Client: My target is ribosome-recycling factor from a PVC group bacterium: MPYRIIISKAKDKMNHSIEHLHHEFNGIRTGKASPTLVEDIRVEAYGSNMPLKEMAGISTPESRLILIQPWDQNTVPAIVKAIQSSSLGITPVDDGRVVRVPIPELDEERRKELDKHVKHMAEEARVVIRNIRREKNEKLKNMKKNGELTEDDLRDSEKQMQKLTDDFINKIGEALKHKEEEIFTI

My starting nanobody is: EVQLVESGGGVVQPGGSLRLSCAASGFTFRFYVMYWYRQAAGIERELIASINSFGSTYYVKSVKGRFTISRDNSENTMYLQMNSLRAEDTGLYYCATANQFIAGPSGKKHWGQGTLVTVSS

Where does it sit?

Consultant: Across the target's Q84–T91 stretch, its G27–R29 segment, and the loop and helix from P104 to H117, where acidic D107, E109 and E113 flank R110. Numbering runs sequentially along each chain, without an antibody scheme. Every structure and binding outcome here is predicted, and none is measured.

Client: Does T57Y/Y58L/I102Y strengthen predicted binding? Binder T57 grazes target T91, Y58 hydrogen-bonds to target Q84, and I102 rests against target I28 and H117.

Consultant: No, predicted binding stays about the same, so the starting design remains the current lead. L58 touches target Q84 without the hydrogen bond, while Y102 trades target H117 for M121 and a hydrogen bond to E24. Gains and losses may cancel.

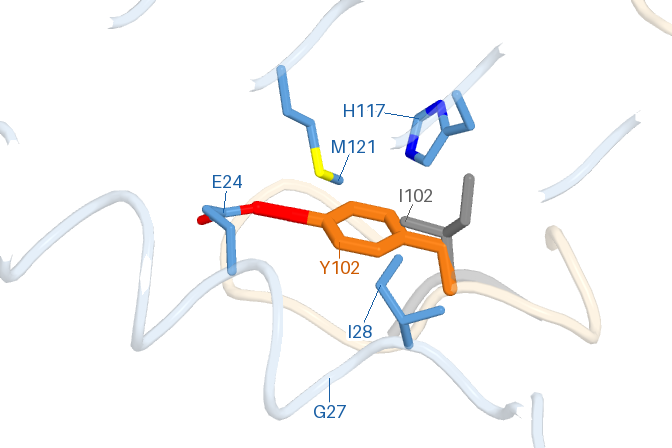
I102Y with target E24, I28 and H117; the old side chain is gray, the new orange and the target blue. Each close-up shows one of several predicted models, with close polar atoms joined by dashes; some don't hold up in repeat predictions, and the text doesn't count them.

Client: How does modelled binding shift with Q100N/I102H? Besides replacing I102, it shortens Q100, which hydrogen-bonds to target R29 and L88.

Consultant: It shifts sharply downward in the prediction, with no reliable pose. Asparagine may fall short of the target's L88 backbone, and histidine may pack less well than isoleucine.

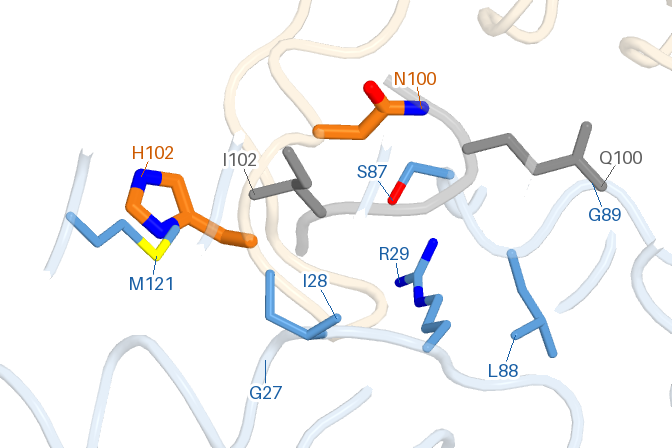
Q100N/I102H overlaid on the earlier pose, with target I28, R29 and L88.

Client: Estimate whether R30Y/V33I/N52T improves, impairs or maintains binding. R30 forms a salt bridge with target E109; V33 and N52 meet target G89, N52 through a hydrogen bond.

Consultant: It likely impairs binding, and the placement is uncertain. Losing the charge pair or crowding the target's glycine with branched side chains could be responsible.

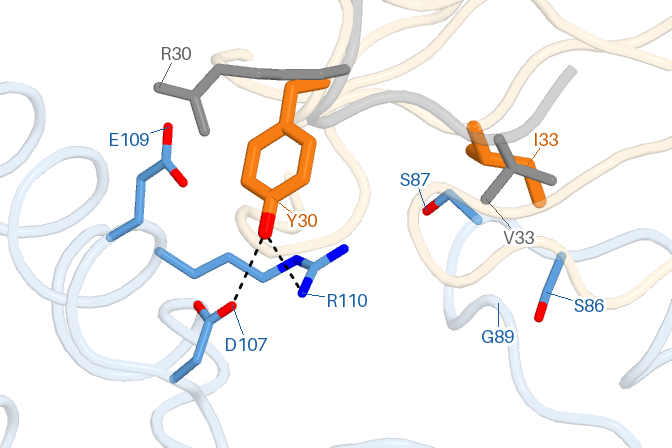
R30Y and V33I with target G89 and E109.

Client: What does S53P/S56G/Q100P do to the computed strength of the complex? The backbones of S53 and Q100 bond to target R110 and R29 respectively; S56 has no consistent partner.

Consultant: It is predicted to weaken it, leaving no trustworthy pose. Proline restricts the backbone and removes its amide hydrogen, which could disturb both loops.

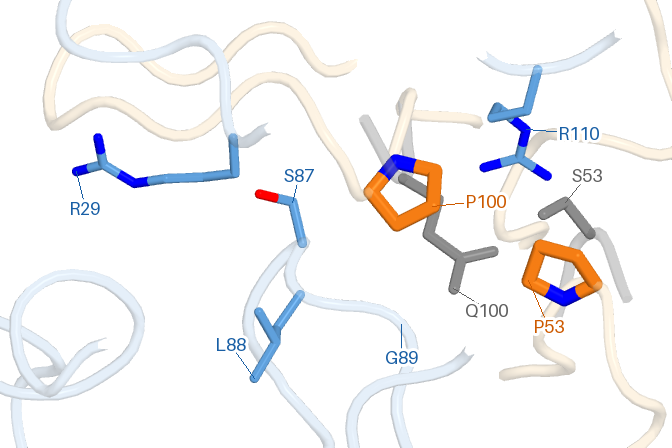
S53P and Q100P with target R29 and R110.

Client: Is Y35F/F54Y predicted to bind more tightly than the current lead? Y35 hydrogen-bonds to the target's S86 backbone, and F54 lies against target P104 and R110.

Consultant: Yes, more tightly by prediction, and it becomes the current lead. F35 settles against target S85, while Y54 keeps its packing and adds a hydrogen bond to target R110. Either mutation could outweigh the lost contacts of Q100 with target R29 and I102 with target I28.

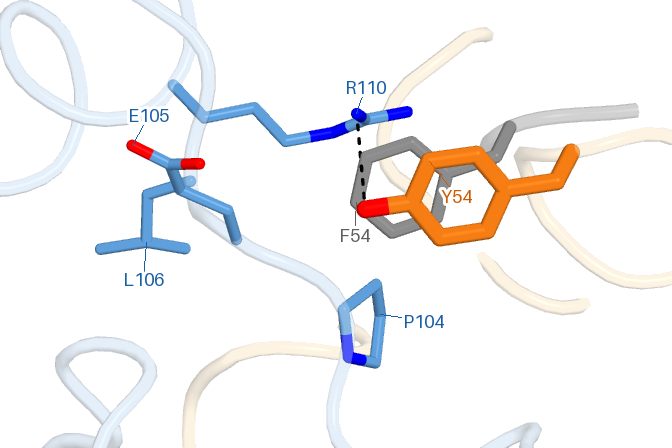
F54Y with target P104 and R110.

Client: Is Y54D/Q100V/I102Y expected to keep, gain or lose binding? Y54 has those contacts, Q100 now touches target G89, and I102 meets target H117.

Consultant: It is likely to lose a great deal. V100 regains the backbone bond to target R29 and Y102 reaches target I28, but D54 holds nothing steadily. The missing ring at 54 is a plausible cause.

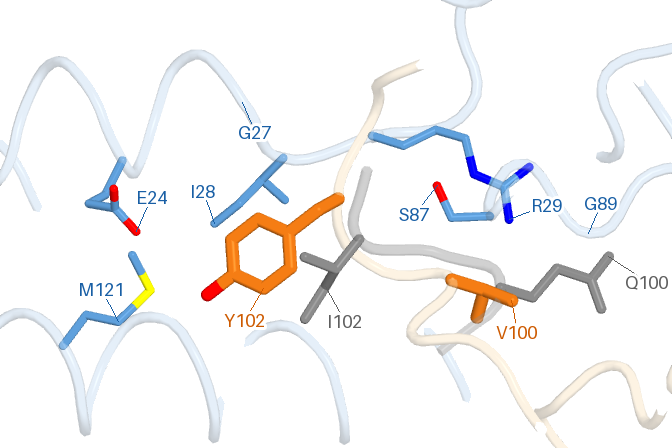
Q100V and I102Y with target I28, R29 and G89.

Client: Does Q100D/F101Q strengthen modelled binding? Q100 touches target G89; F101 pairs backbones with target R29 and lies against target L106, R110 and L114.

Consultant: Yes, it strengthens predicted binding, and both mutations join the current lead. D100 forms salt bridges with target R29 and R110, plus a backbone bond to R29. Q101 keeps the backbone pairing and the target L106 contact, and N52 gains a hydrogen bond to target T91. An acid between two arginines probably helps, though this trial doesn't isolate it.

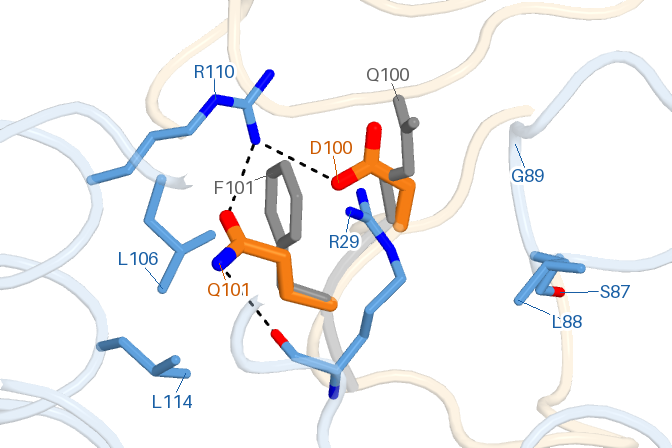
Q100D/F101Q with target R29, L106 and R110.

Client: How does predicted binding shift with Y54E/G104F/K109Y? Y54 rests on target P104, G104 skims target G27, and K109 bonds to the target's S85 backbone.

Consultant: Modelled binding shifts steeply downward. F104 reaches target D40 and Y109 bonds to the backbone of target S85 and S87, but E54 disengages and N52 loses target T91. Again, an acid seems a poor substitute for the ring at 54.

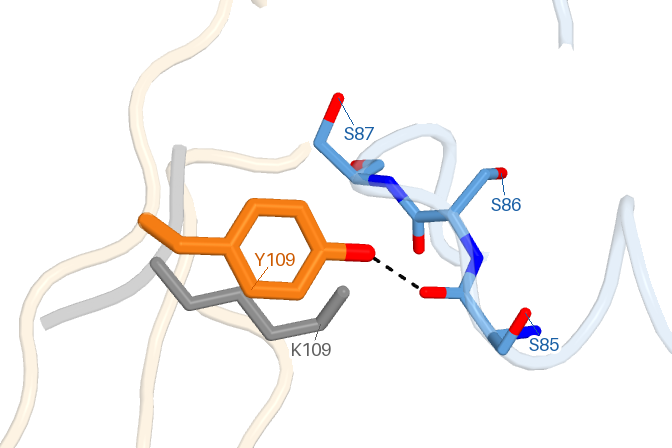
K109Y with target S85, S86 and S87.

Client: Estimate the effect of R30P/Y54F. R30 now has salt bridges to target D107 and E109 and a backbone bond to target R110; Y54 touches target P104.

Consultant: It likely impairs binding severely. P30 only brushes target R110, and N52 loses target T91, while F54 still packs against target P104 and R110. The lost salt bridges are the likelier cause.

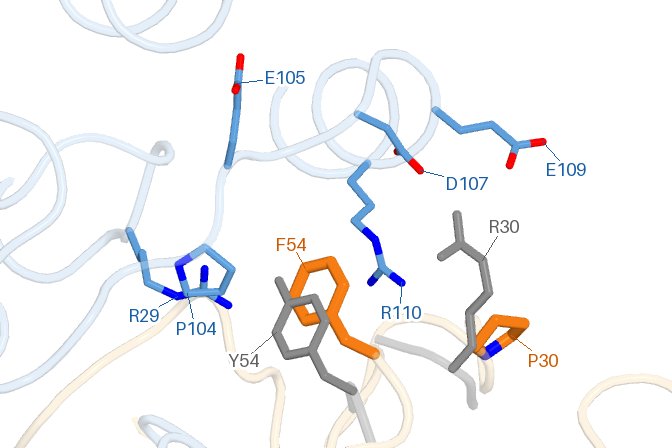
R30P/Y54F with target P104, D107, E109 and R110.

Client: What does R30Y/Y58F/G107A do to the complex? R30 holds those same acids, Y58 leans on target Q84, and the G107 backbone bonds to target S87.

Consultant: It weakens it greatly in the prediction. Y30 lies against target R110 and F58 keeps target Q84, but the salt bridges at 30 and the bond at 107 vanish, as does D100's bridge to target R110. New contacts from I102 and A103 apparently cannot replace that polar network.

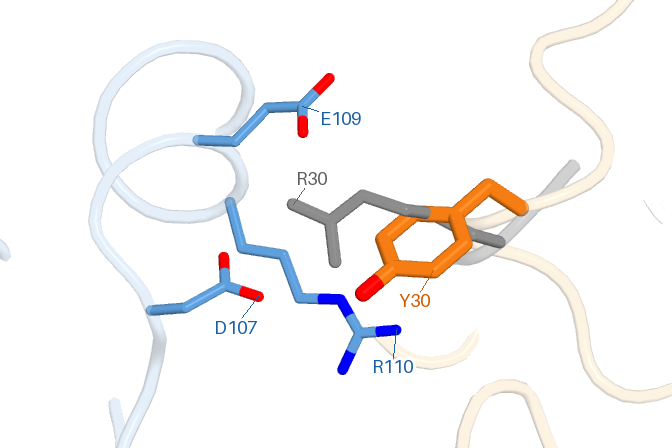
R30Y with target D107, E109 and R110.

Client: Is I102Q/K109S predicted to bind more tightly than the current lead? I102 touches target H117, and K109 bonds to target S85.

Consultant: No, it is expected to bind far less tightly, with no dependable pose. Glutamine may weaken a nonpolar contact, and serine may be too short to reach the target's backbone.

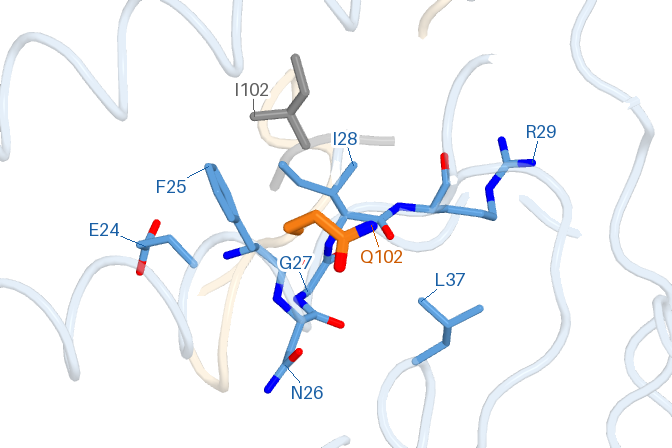
I102Q overlaid on the earlier pose, with target E24, G27 and I28.

Client: Is D100I/I102Q expected to keep, gain or lose binding? D100 bridges target R29 and R110, and I102 meets target H117.

Consultant: It is likely to lose heavily, and its position is unresolved. Isoleucine cannot pair with the arginines, which may compound the cost of a polar residue at 102.

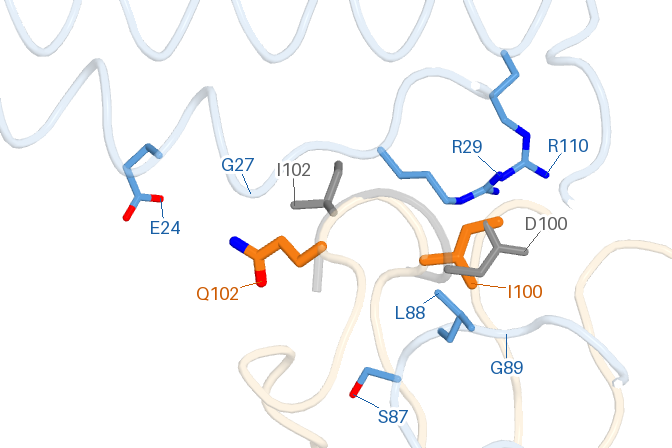
D100I/I102Q with target G27, R29 and R110.

Client: Does Y58N/I102N/P105F strengthen predicted binding? Y58 rests on target Q84, I102 on target H117, and P105 just reaches target D40.

Consultant: No, computed binding gets much weaker, without a convincing pose. Two packing residues become small and polar, a plausible cost, though the added bulk at 105 could also matter.

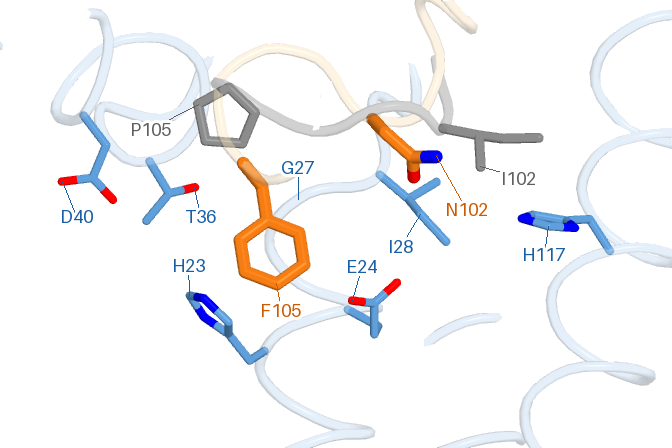
I102N and P105F with target D40 and H117.

Client: How does computed binding shift with A98S/Q101F/S106L? A98 touches target S87, Q101 meets target R29 and L106, and S106 has no regular contact.

Consultant: Far downward, by prediction. S98 keeps target S87, F101 keeps the backbone pairing but moves onto target E113 and L114, and L106 of the binder finds target E24. V33 loses target G89 and N52 loses target T91. Since earlier leads carry F101, these contacts don't readily explain so large a drop.

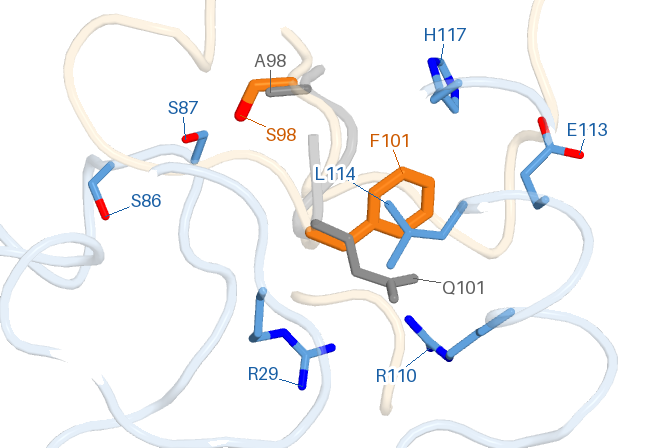
A98S and Q101F with target R29, S87, E113 and L114.

Client: Estimate whether S53I/Y58R improves, impairs or maintains binding. S53 hydrogen-bonds to target R110, and Y58 lies against target Q84.

Consultant: It likely impairs it badly, and no clear pose emerges. Isoleucine may crowd position 53, and arginine may be repelled by target K81.

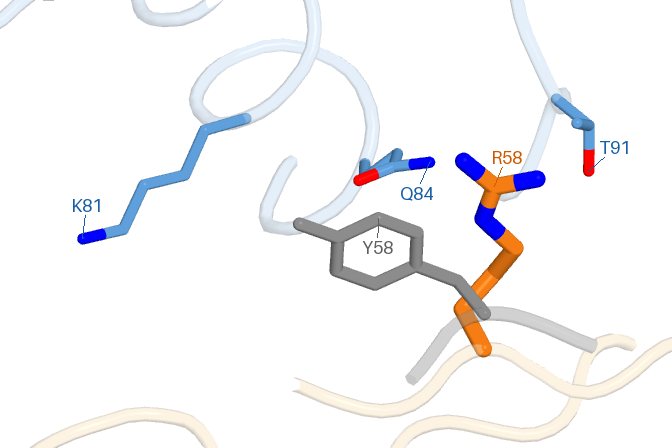
Y58R with target K81, Q84 and T91.

Client: What does D100Y/P105K/K109N do to the complex? D100 pairs with the target's two arginines, P105 grazes target D40, and K109 bonds to target S85.

Consultant: It is expected to weaken it greatly. The new contacts can't be placed reliably, but losing the acid at 100 is again a reasonable suspect.

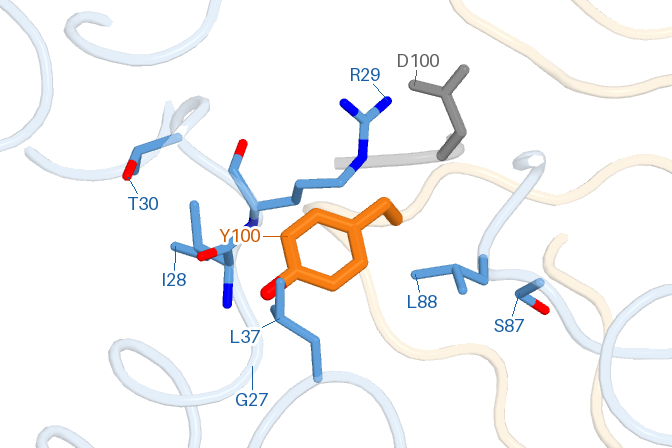
D100Y overlaid on the earlier pose, with target R29, S87 and L88.

Client: Is T28I/S53A/S56G expected to bind more tightly than the current lead? T28 hydrogen-bonds to target E113, S53 to target R110, and S56 skims target T91.

Consultant: Yes, more tightly as modelled, making it the current lead. Binder I28 packs against target E113, while A53 and G56 only graze their partners. Although two hydrogen bonds go, Y54 gains one to target R29 and V33 reaches target S87. Smaller side chains may let CDR2 settle better, but no single mutation can take the credit.

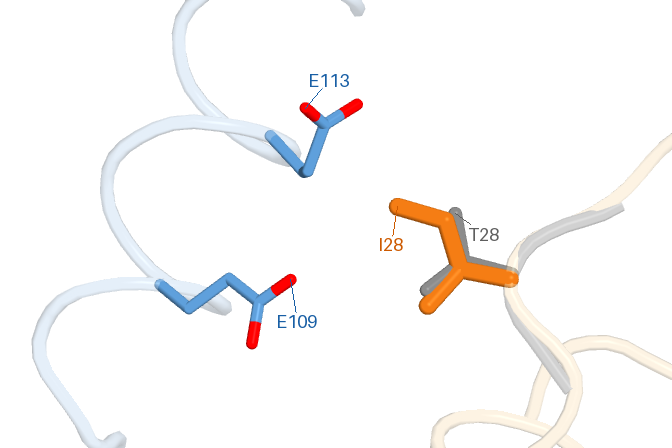
T28I with target E109 and E113.

Client: Which design is best overall?

Consultant: That one, T28I/Y35F/S53A/F54Y/S56G/Q100D/F101Q. It has a confidently modelled interface and is predicted to bind far better than the start: EVQLVESGGGVVQPGGSLRLSCAASGFIFRFYVMFWYRQAAGIERELIASINAYGGTYYVKSVKGRFTISRDNSENTMYLQMNSLRAEDTGLYYCATANDQIAGPSGKKHWGQGTLVTVSS

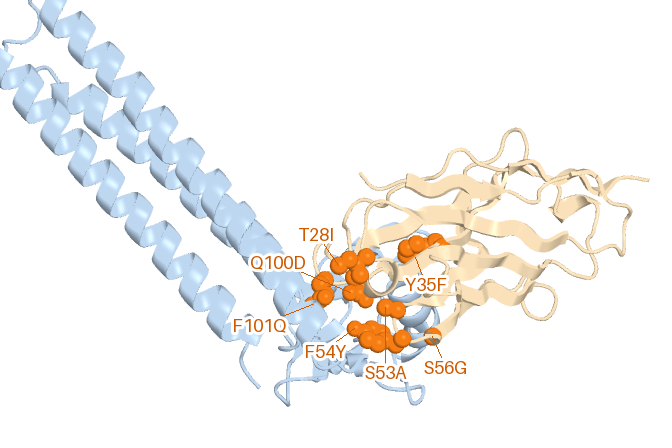
The final complex, with the target pale blue, the binder pale orange and the mutated side chains as orange spheres.

Client: What does this target want from a binder?

Consultant: The predictions favor complementary charges: arginine at binder position 30 for target D107 and E109, and aspartate at 100 for target R29 and R110. They favor tyrosine at 54 against target P104, a sizeable packing residue at 58 against target Q84, and a hydrophobic one at 102 near target H117. Binder F31 covers the target's helix around R110, while N52, Q101 and K109 hydrogen-bond to the target's backbone at G89, R29 and S85 respectively.

They disfavor removing either charge, acids at 54, bulk or proline at 53, and amides or histidine at 102. Every trial combines mutations, so each preference is an inference, firmest where several variants agree.